Biochemist: The target is the Arabidopsis NEDD8-specific protease, UniProt Q9LSS7, with this sequence: MGNTSDDDKILSYEDVVLRRSDLDILNGPIFLNDRVIEFYLSFLSTVHSSTTISLIPPSIAFWISNCPDTEYLKDFMKPLNLRDKDLLILPVNDNSNVEVAEGGLHWSLLVYYKEANTFVHHDSYMGVNRWSAKQLFKAVSPFVSNGDASYKECTDTPQQKNGYDCGVFLLATARVICEWFSSGGMKNRDELWFANVKETVPDLVNHLREEILALIKKLMSESVSK

The binder is an antibody Fv, numbered sequentially along each chain, and starts as: VH: QVQLQESGPGLVKPSQTLSLTCSFSGFSLSTSGVGVGWIRQPSGKGLEWLAYIYWDDDKSYNPSLKSRLTISKDTSKNQVSLKITSVTAADTAVYFCARYPGSTFDYWGQGTLVTVSS VL: DIQMTQSTSSLSASVGDRVTITCRASQGISNYLSWYQQKPGKAVKLLIYAASSLQSGVPSRFSGSGSGTDYTLTISSLQQEDFATYFCQQSYSTPYTFGQGTKLEIK

Backbone model:
């Protein structure tokens, strides 16, 4: 069999279809694509199976932040039922043009926590996605808080040391926040997830590609034995 | 407000170990989520990255010198140290330390000249 | 290792000139690029990070642009204090590497 690029489907997981090339992305020191990010966010949604957590797919978040028409946005947002969510996980990408084949260069994470009525932006590359995150915040805020939510840049976010791991930081941060929320978060009501992110994400990032790859291979094996 | 200051021996004999200390103020490795890196510049030449140490003790070394380099931190003293073993004339340079937030070096010391004299 | 090339080692200009300095990476670096200013006897100063983000306290006459492998530092109206050596640096992967520098001299 040839070992060049292979677009064959290898796994269907929820609404995400992974292909052979997606495994290559995880193996290399390569920028993570939308499919790998959406896959793992869908996995986290399954693991934390809560009706009050919503992990928004990258394509949905991107479209929301770039929608030029307020009437289309309202129709689009209505079925998402975001007002009923206590935690929203929204991936941020710096691509502002949905029609350009070469998309953004940087992933970051925007998180809404209803109890604090606050959006928090986590950016592993010196806050370079601030503009994109603020656009997404402005677009989403009316649908969760009547437009009165606060916005905060978390300056303690762990920083990447290379140019290809921003997606890994996004996923690690999302995972730590989901775990914080699912553990109640109630022990430290004066503090959000910030200490947990600072203390846990750096080590997690060192292993997360391998974990995701192993997870995909495990799920592929289960699918074959169907 | 962020300040870094290098200190070193000035003169080192070939084959000896060069020890450098970076003392800094205006930030803390325990509370600021940043690190410190070392960069050197031989006279009239370009800049060469040597190493970084991050607040969580993650370390990286330039592979061309990795076997000779050791970086360490003393968080309580706001100090980072670099050792270079088995020095030669090629190690003669101005040595800089700089704050390392994770991708760049945003504040630098003034540098300290180290001469390896045979 | 990623090589950073500044094809112009020295550039002469006058106060008030618009100056551009170029930097080329041996592979794509996804805007993981910084620009530094060095004057003799002074601490190196960060000007630009992430290819185009201006460091706090740096005058707005400095700007960065580019993508992929090709990056540019621009000084829109050169001032007396801008005569210095300028270095680019990639942070896409370790070892971090610098261009050889472009010395900007008074004409």
């Amino acid at each position: 069999m040839g070992n060049t690029s292979d677009d064959d489907k290898i796994l269907s997981y929820e609404d995400v279809v992974l292909r052979r090339s997606d495994l290559d992305i995880l193996n290399g020191p390569i920028f993570l694509n939308d499919r790998v990010i959406e896959f793992y966010l869908s996995f986290l949604s399954t693991v934390h199976s809560s009706t009050t957590i919503s992990l928004i797919p990258p394509s949905i978040a991107f479209w929301i932040s770039n929608c030029p028409d307020t009437e289309y946005l309202k129709d689009f947002m209505k079925p998402l039922n975001l007002r009923d969510k206590d935690l929203l996980i929204l991936p941020v990408n710096d691509n502002s043009n949905v029609e350009v084949a070469e998309g953004g260069l940087h992933w970051s994470l925007l998180v809404y926590y209803k109890e604090a009525n606050t959006f928090v932006h986590h950016d592993s590359y010196m806050g370079v996605n601030r503009w994109s995150a603020k656009q997404l915040f402005k677009a989403v805020s009316p649908f969760v808080s009547n437009g009165d939510a606060s916005y905060k840049e978390c300056t303690d976010t762990p920083q990447q040391k290379n140019g290809y791991d921003c997606g890994v930081f996004l996923l690690a941060t999302a995972r730590v926040i989901c775990e914080w929320f699912s553990s109640g978060g109630m022990k430290n009501r004066d503090e959000l997830w910030f200490a947990n992110v600072k203390e846990t994400v750096p080590d997690l990032v060192n292993h997360l590609r391998e974990e995701i790859l192993a997870l995909i291979k495990k799920l592929m094996s289960e699918s074959v034995s169907k | 407000q962020v300040q870094l200051q290098e200190s070193g021996p000035g003169l080192v004999k070939p084959s000896q170990t060069l020890s450098l200390t970076c003392s800094f103020s205006g930030f803390s490795l325990s509370t600021s989520g940043v690190g410190v890196g070392w960069i050197r510049q031989p006279s009239g030449k370009g800049l060469e990255w040597l190493a970084y140490i991050y607040w969580d003790d993650d370390k990286s070394y330039n592979p061309s010198l990795k076997s000779r380099l050791t970086i360490s931190k003393d968080t309580s003293k706001n100090q980072v140290s670099l050792k270079i073993t088995s020095v030669t004339a090629a190690d003669t340079a101005v040595y800089f330390c700089a704050r390392y937030p994770g991708s760049t070096f945003d504040y630098w010391g003034q540098g300290t000249l180290v001469t390896v004299s045979s | 290792d990623i090589q950073m090339t500044q094809s112009t080692s020295s550039l002469s200009a006058s106060v008030g000139d618009r100056v551009t300095i170029t930097c080329r990476a041996s592979q794509g670096i996804s805007n993981y690029l910084s620009w530094y200013q060095q004057k003799p006897g002074k601490a190196v100063k960060l000007l630009i990070y992430a290819a185009s983000s201006l460091q706090s306290g740096v005058p707005s006459r400095f700007s960065g642009s580019g993508s992929g492998t090709d990056y540019t530092l621009t000084i829109s109206s050169l001032q007396q204090e801008d005569f210095a050596t300028y270095f680019c640096q990639q942070s896409y992967s370790t070892p971090y590497t610098f261009g050889q520098g472009t010395k900007l001299e008074i004409k």

Where does it sit?

Structural biologist: On a site made mostly of loops, including target Y125, M126 and the stretch from Q160 to Y164. All the structures and binding effects we discuss are computed, not measured.

Biochemist: The first trial is heavy-chain D58Y. What happens?

Structural biologist: It is predicted to weaken binding greatly. D58, in CDR-H2, forms a salt bridge with target K161, and with tyrosine there the antibody has no reliable placement. Losing the negative charge beside that lysine is a plausible cause. The starting sequence remains the working design.

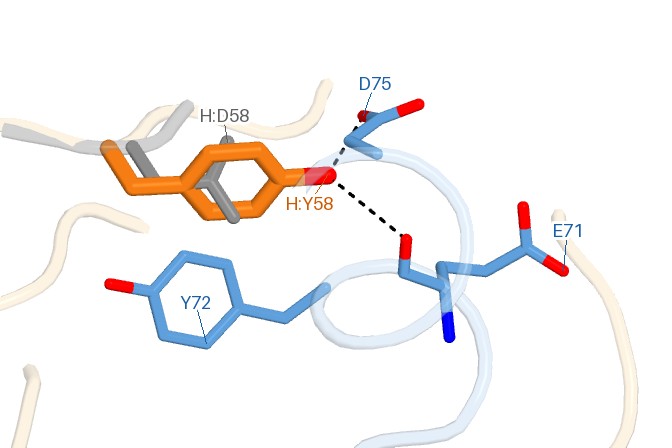
Heavy-chain D58Y near target E71, Y72 and D75, with the old binder overlaid on the new pose, the old side chain gray, the new one orange and target residues blue. These views use one predicted model apiece and draw its polar contacts as dashes; the text counts only contacts that most of the models share.

Biochemist: What about heavy-chain Y52H with light-chain A50Y+S53D?

Structural biologist: That scores far below the working design and is dropped. Beforehand, heavy-chain Y52 rests against target K161, while in light-chain CDR-L2, A50 contacts target Y125 and S53 grazes target V128. The new pose is too uncertain to show which mutation is responsible.

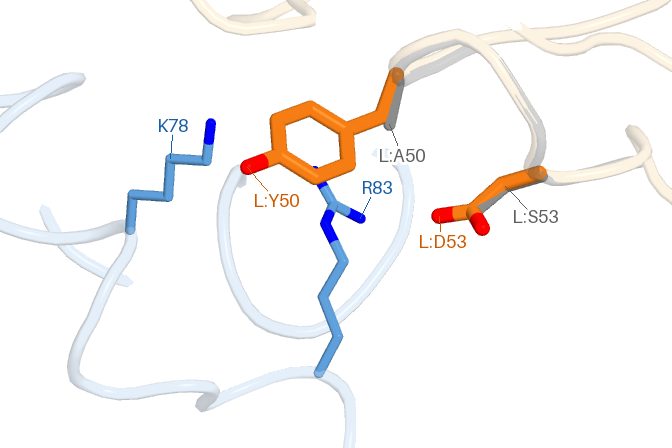
Light-chain A50Y+S53D near target K78 and R83, with the old binder overlaid on the new pose.

Biochemist: And heavy-chain Y52H+P101W?

Structural biologist: This is expected to be a much weaker binder, so neither mutation stays. Histidine may cover target K161 less well than tyrosine, and tryptophan may crowd CDR-H3 where proline only brushes target M126 and Q159. Without a dependable pose, both ideas are conjecture.

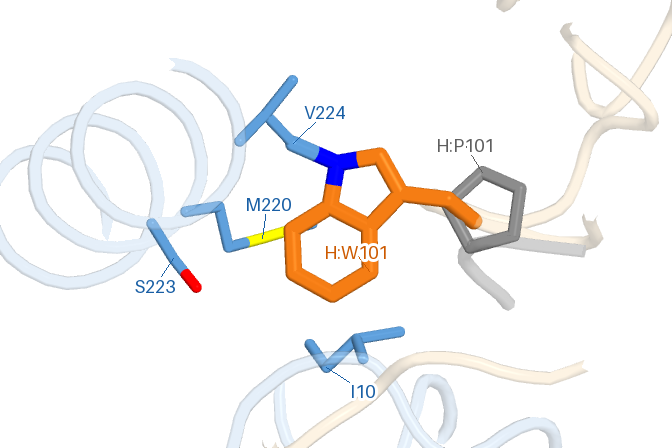
Heavy-chain P101W near target I10, M220, S223 and V224, with the old binder overlaid on the new pose.

Biochemist: What does light-chain A50Y do alone?

Structural biologist: It is predicted to strengthen binding and joins the working design. Alanine lies against target Y125 and hydrogen-bonds to it through its own backbone. Tyrosine loses that bond but keeps the packing, reaches target V128 and hydrogen-bonds to target D94. Nearby, light-chain Y49 gains contact with V128, while light-chain Y32 loses target N162. A ring with a polar tip seems to suit this hydrophobic patch bordered by an acid.

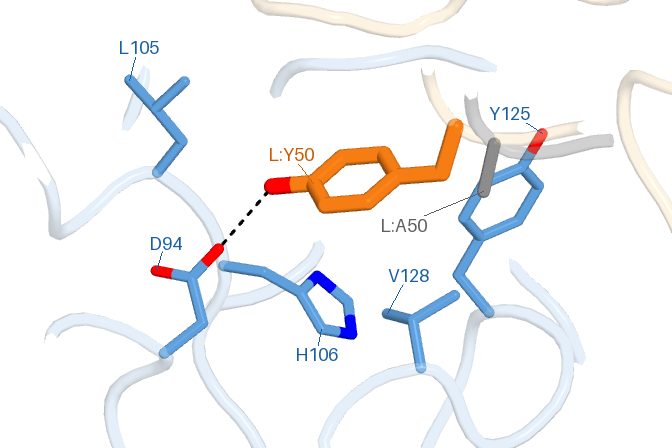
Light-chain A50Y with target D94, L105, H106, Y125 and V128.

Biochemist: How does heavy-chain S32Y+G102A with light-chain G28R fare?

Structural biologist: It is expected to hurt badly and is set aside. Heavy-chain S32 and light-chain G28 have no lasting target contacts, and heavy-chain G102, in CDR-H3, only skims target Y125, Q159 and Q160. The mutant's placement is unreliable, leaving the cause open.

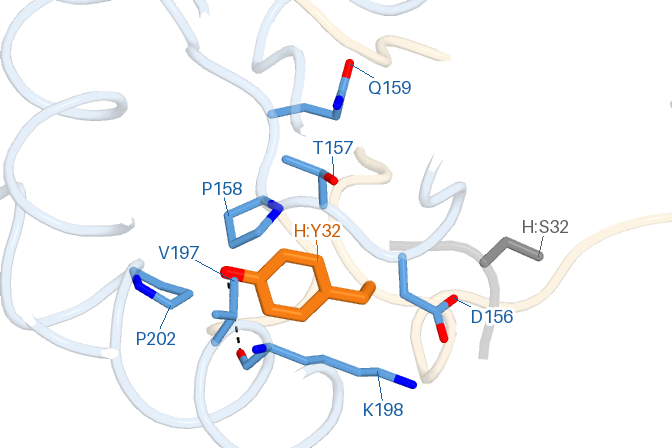
Heavy-chain S32Y near target D156, T157, P158, Q159 and K198, with the old binder overlaid on the new pose.

Biochemist: And heavy-chain G102A by itself?

Structural biologist: It scores far below the working design, so glycine stays. In this background, one added methyl group near target Y125 is enough to make the pose uncertain. Glycine permits backbone shapes that alanine disfavors, which might matter here, but the contacts offer no explanation.

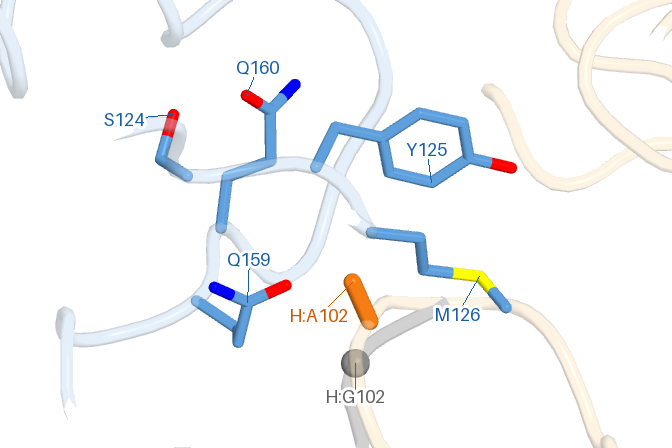
Heavy-chain G102A with target S124, Y125, M126, Q159 and Q160.

Biochemist: What comes of heavy-chain G33S?

Structural biologist: This mutation is expected to help, and it is carried forward. Glycine at this CDR-H1 position makes no consistent contact. Serine settles against target D156 and forms hydrogen bonds involving the backbone and side chain of each residue. Its small hydroxyl suits an aspartate, and probably gives the loop a new anchor.

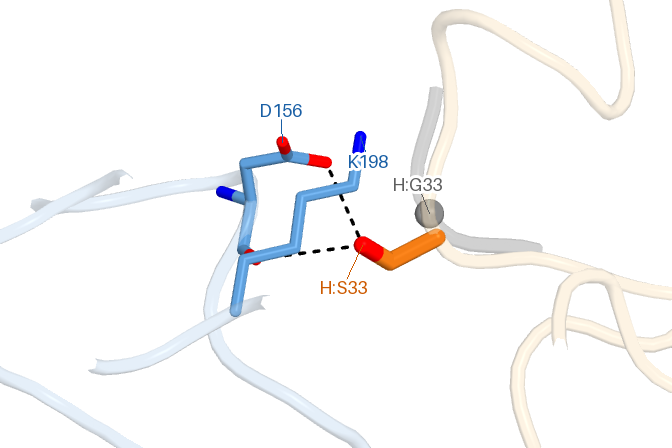
Heavy-chain G33S with target D156 and K198.

Biochemist: Then heavy-chain S33G+G35S+G102A?

Structural biologist: The combination is predicted to weaken binding sharply and is discarded. It removes the serine that holds target D156, alters G35, which has no regular target contact, and repeats the alanine near target Y125. No trustworthy pose emerges, and the effects can't be separated.

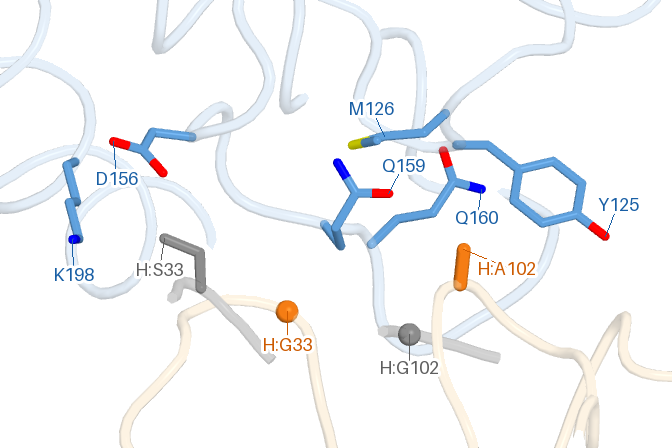
Heavy-chain S33G+G102A with target Y125, M126, D156, Q159, Q160 and K198.

Biochemist: What about heavy-chain W55Q with light-chain Y92N+T94F?

Structural biologist: That is expected to be a weaker binder, and the working design stands. Heavy-chain W55 lies against target K198, which glutamine hardly reaches. In CDR-L3, light-chain N92 keeps the backbone hydrogen bond to target G163 but loses tyrosine's packing against G163 and Y164. Light-chain F94 meets target K161 more fully than threonine does. Elsewhere, heavy-chain T31 gains a hydrogen bond to K198, and heavy-chain Y54 loses its bond to target Q159. The lost aromatic surfaces may outweigh the gains.

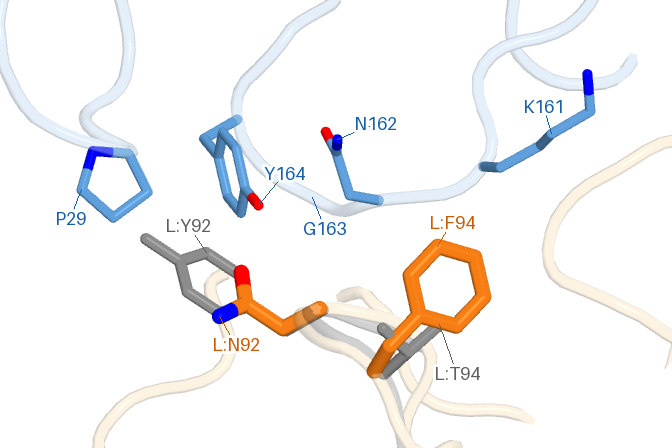
Light-chain Y92N+T94F with target P29, K161, N162, G163 and Y164.

Biochemist: How does heavy-chain S33G+V34M+G102A compare?

Structural biologist: It scores far below the working design and is not kept. V34 has no stable target contact, and the pose is too doubtful to say what methionine does. Again, alanine at 102 comes with removal of the serine that bonds to target D156, so methionine need not be the cause.

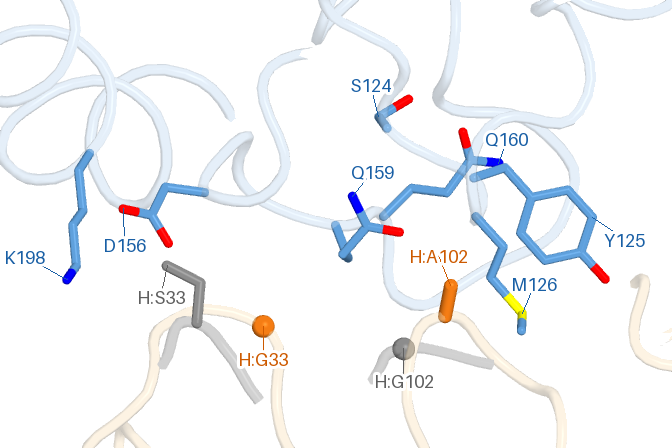
Heavy-chain S33G+G102A with target S124, Y125, M126, D156, Q159, Q160 and K198.

Biochemist: And heavy-chain T31L+S103I with light-chain Y49W?

Structural biologist: These are expected to hurt greatly and are left behind. In the working design, heavy-chain S103 hydrogen-bonds to the target backbone from Q160 to N162, and isoleucine has no hydroxyl to offer there. Light-chain Y49 covers target M126 and V128, where tryptophan may fit poorly, while heavy-chain T31 just brushes target D156 and K198. With no credible new pose, none can be singled out.

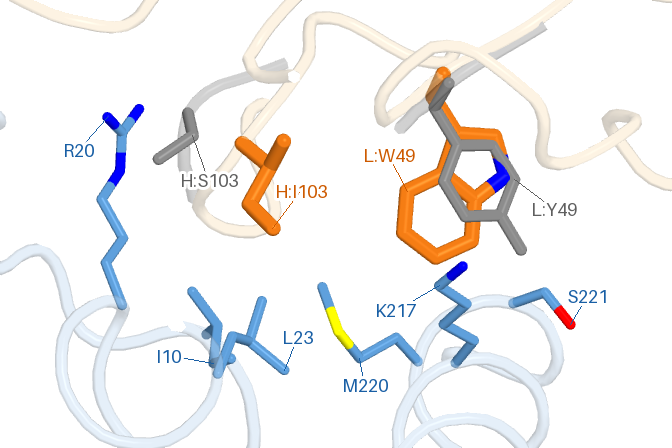
Heavy-chain S103I and light-chain Y49W near target I10, R20, L23, K217, M220 and S221, with the old binder overlaid on the new pose.

Biochemist: What happens with heavy-chain Y100L+G102A and light-chain G28R+S30T?

Structural biologist: The set scores slightly above the working design and replaces it. Heavy-chain L100 gives up tyrosine's contact with target K161, but A102 now nestles against target Y125 and M126. Light-chain T30 reaches target L105, unlike serine, perhaps through its extra methyl group. Light-chain R28, like the glycine before it, has no steady partner. Elsewhere in the heavy chain, W55 adds contact with target P202, and S103 and T104 gain hydrogen bonds to Y125, while Y54 and S103 lose bonds to the target backbone at Q159 and Q160, respectively.

So the effect of G102A depends on its surroundings. Every earlier design carrying it has glycine at heavy-chain 33, whereas this one has serine. That anchor may make alanine tolerable, though the accompanying mutations could too.

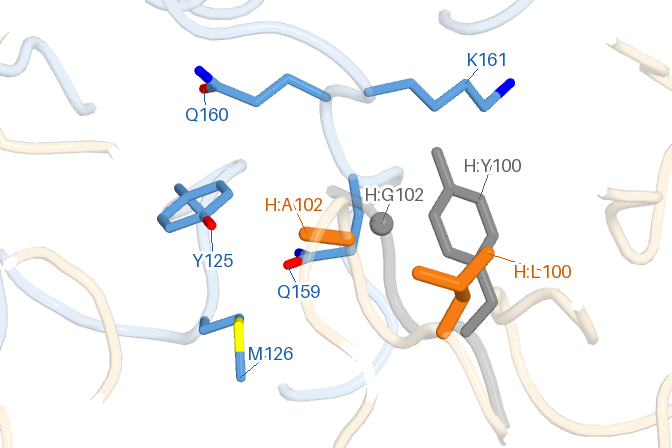
Heavy-chain Y100L+G102A with target Y125, M126, Q159, Q160 and K161.

Biochemist: What does heavy-chain S30D+L100Y do?

Structural biologist: Predicted binding is about the same, so the working design is unchanged. Aspartate, like serine, only grazes target K198. Y100 regains target K161, while heavy-chain S33 loses the hydrogen bond from its backbone to target D156, and T104 its bond to target Y125. These changes may cancel. Y100 and A102 coexist here, so alanine doesn't appear to require the leucine.

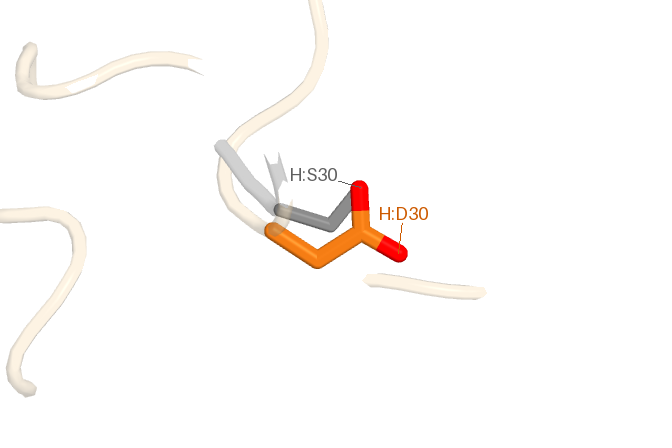
Heavy-chain S30D, with no target residue close enough to draw.

Biochemist: And light-chain T94E?

Structural biologist: It scores about level with the working design and isn't adopted. Threonine has no persistent contact at this stage, and glutamate only just reaches target K161. No salt bridge forms, which suggests that a nearby opposite charge is not enough.

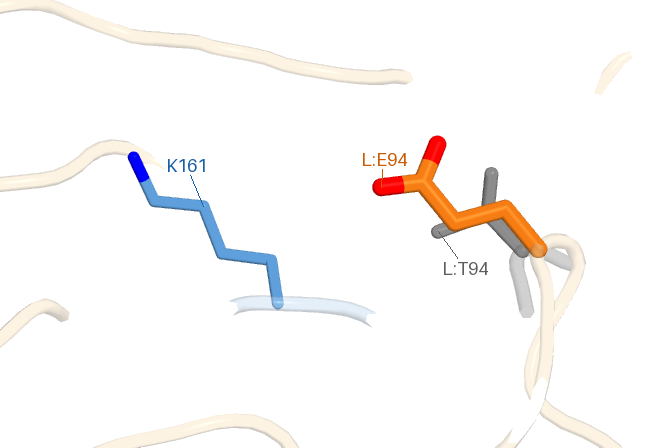
Light-chain T94E with target K161.

Biochemist: How about light-chain Y50I+S93W?

Structural biologist: The pair is expected to hurt, though with some doubt, and is not retained. Isoleucine still contacts target Y125 and V128 but loses the hydrogen bond to target D94. Tryptophan lies against target P29 and Y164, where serine only skims Y164. The heavy chain shifts too, gaining contacts with Y125 but losing packing against target D156, K161 and M126. The missing hydroxyl may matter, but this trial doesn't isolate it.

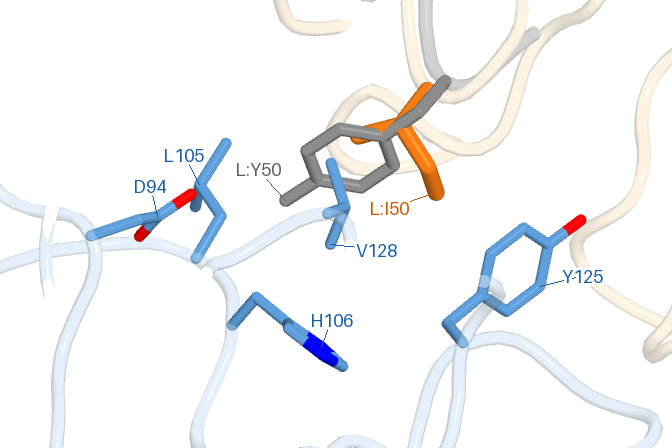
Light-chain Y50I with target D94, L105, H106, Y125 and V128.

Biochemist: Which design comes out best overall?

Structural biologist: The one with heavy-chain G33S+Y100L+G102A and light-chain G28R+S30T+A50Y. It is expected to be a much stronger binder than the start, and its interface is modelled with confidence. Its sequence is: VH: QVQLQESGPGLVKPSQTLSLTCSFSGFSLSTSSVGVGWIRQPSGKGLEWLAYIYWDDDKSYNPSLKSRLTISKDTSKNQVSLKITSVTAADTAVYFCARLPASTFDYWGQGTLVTVSS VL: DIQMTQSTSSLSASVGDRVTITCRASQRITNYLSWYQQKPGKAVKLLIYYASSLQSGVPSRFSGSGSGTDYTLTISSLQQEDFATYFCQQSYSTPYTFGQGTKLEIK

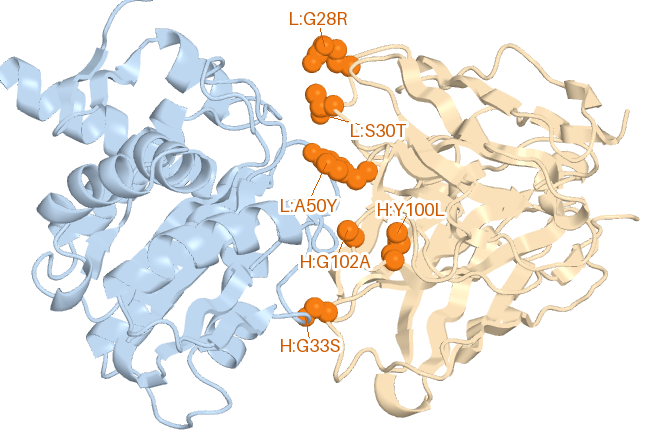
The whole final complex, with the target pale blue, the binder pale orange and side chains that differ from the start as orange spheres.

Biochemist: So what does this target want from a binder?

Structural biologist: The predictions most clearly favor a tyrosine at light-chain 50 spanning target Y125, V128 and D94, a serine at heavy-chain 33 bonding to target D156, and an acid at heavy-chain 58 facing target K161. Single mutations support each.

Less directly, they favor keeping aromatics at heavy-chain 52 and 55, against target K161 and K198, and at light-chain 49 and 92, against target M126 and Y164. Small residues at heavy-chain 102 to 104, with hydroxyls at 103 and 104, appear to suit the surface around target Y125. The predictions argue against giving up the salt bridge, trading those rings for smaller polar groups, or adding bulk at heavy-chain 101 or 103. Alanine at heavy-chain 102 calls for care, since it is tolerated only in designs that also carry heavy-chain S33 and light-chain R28 and T30.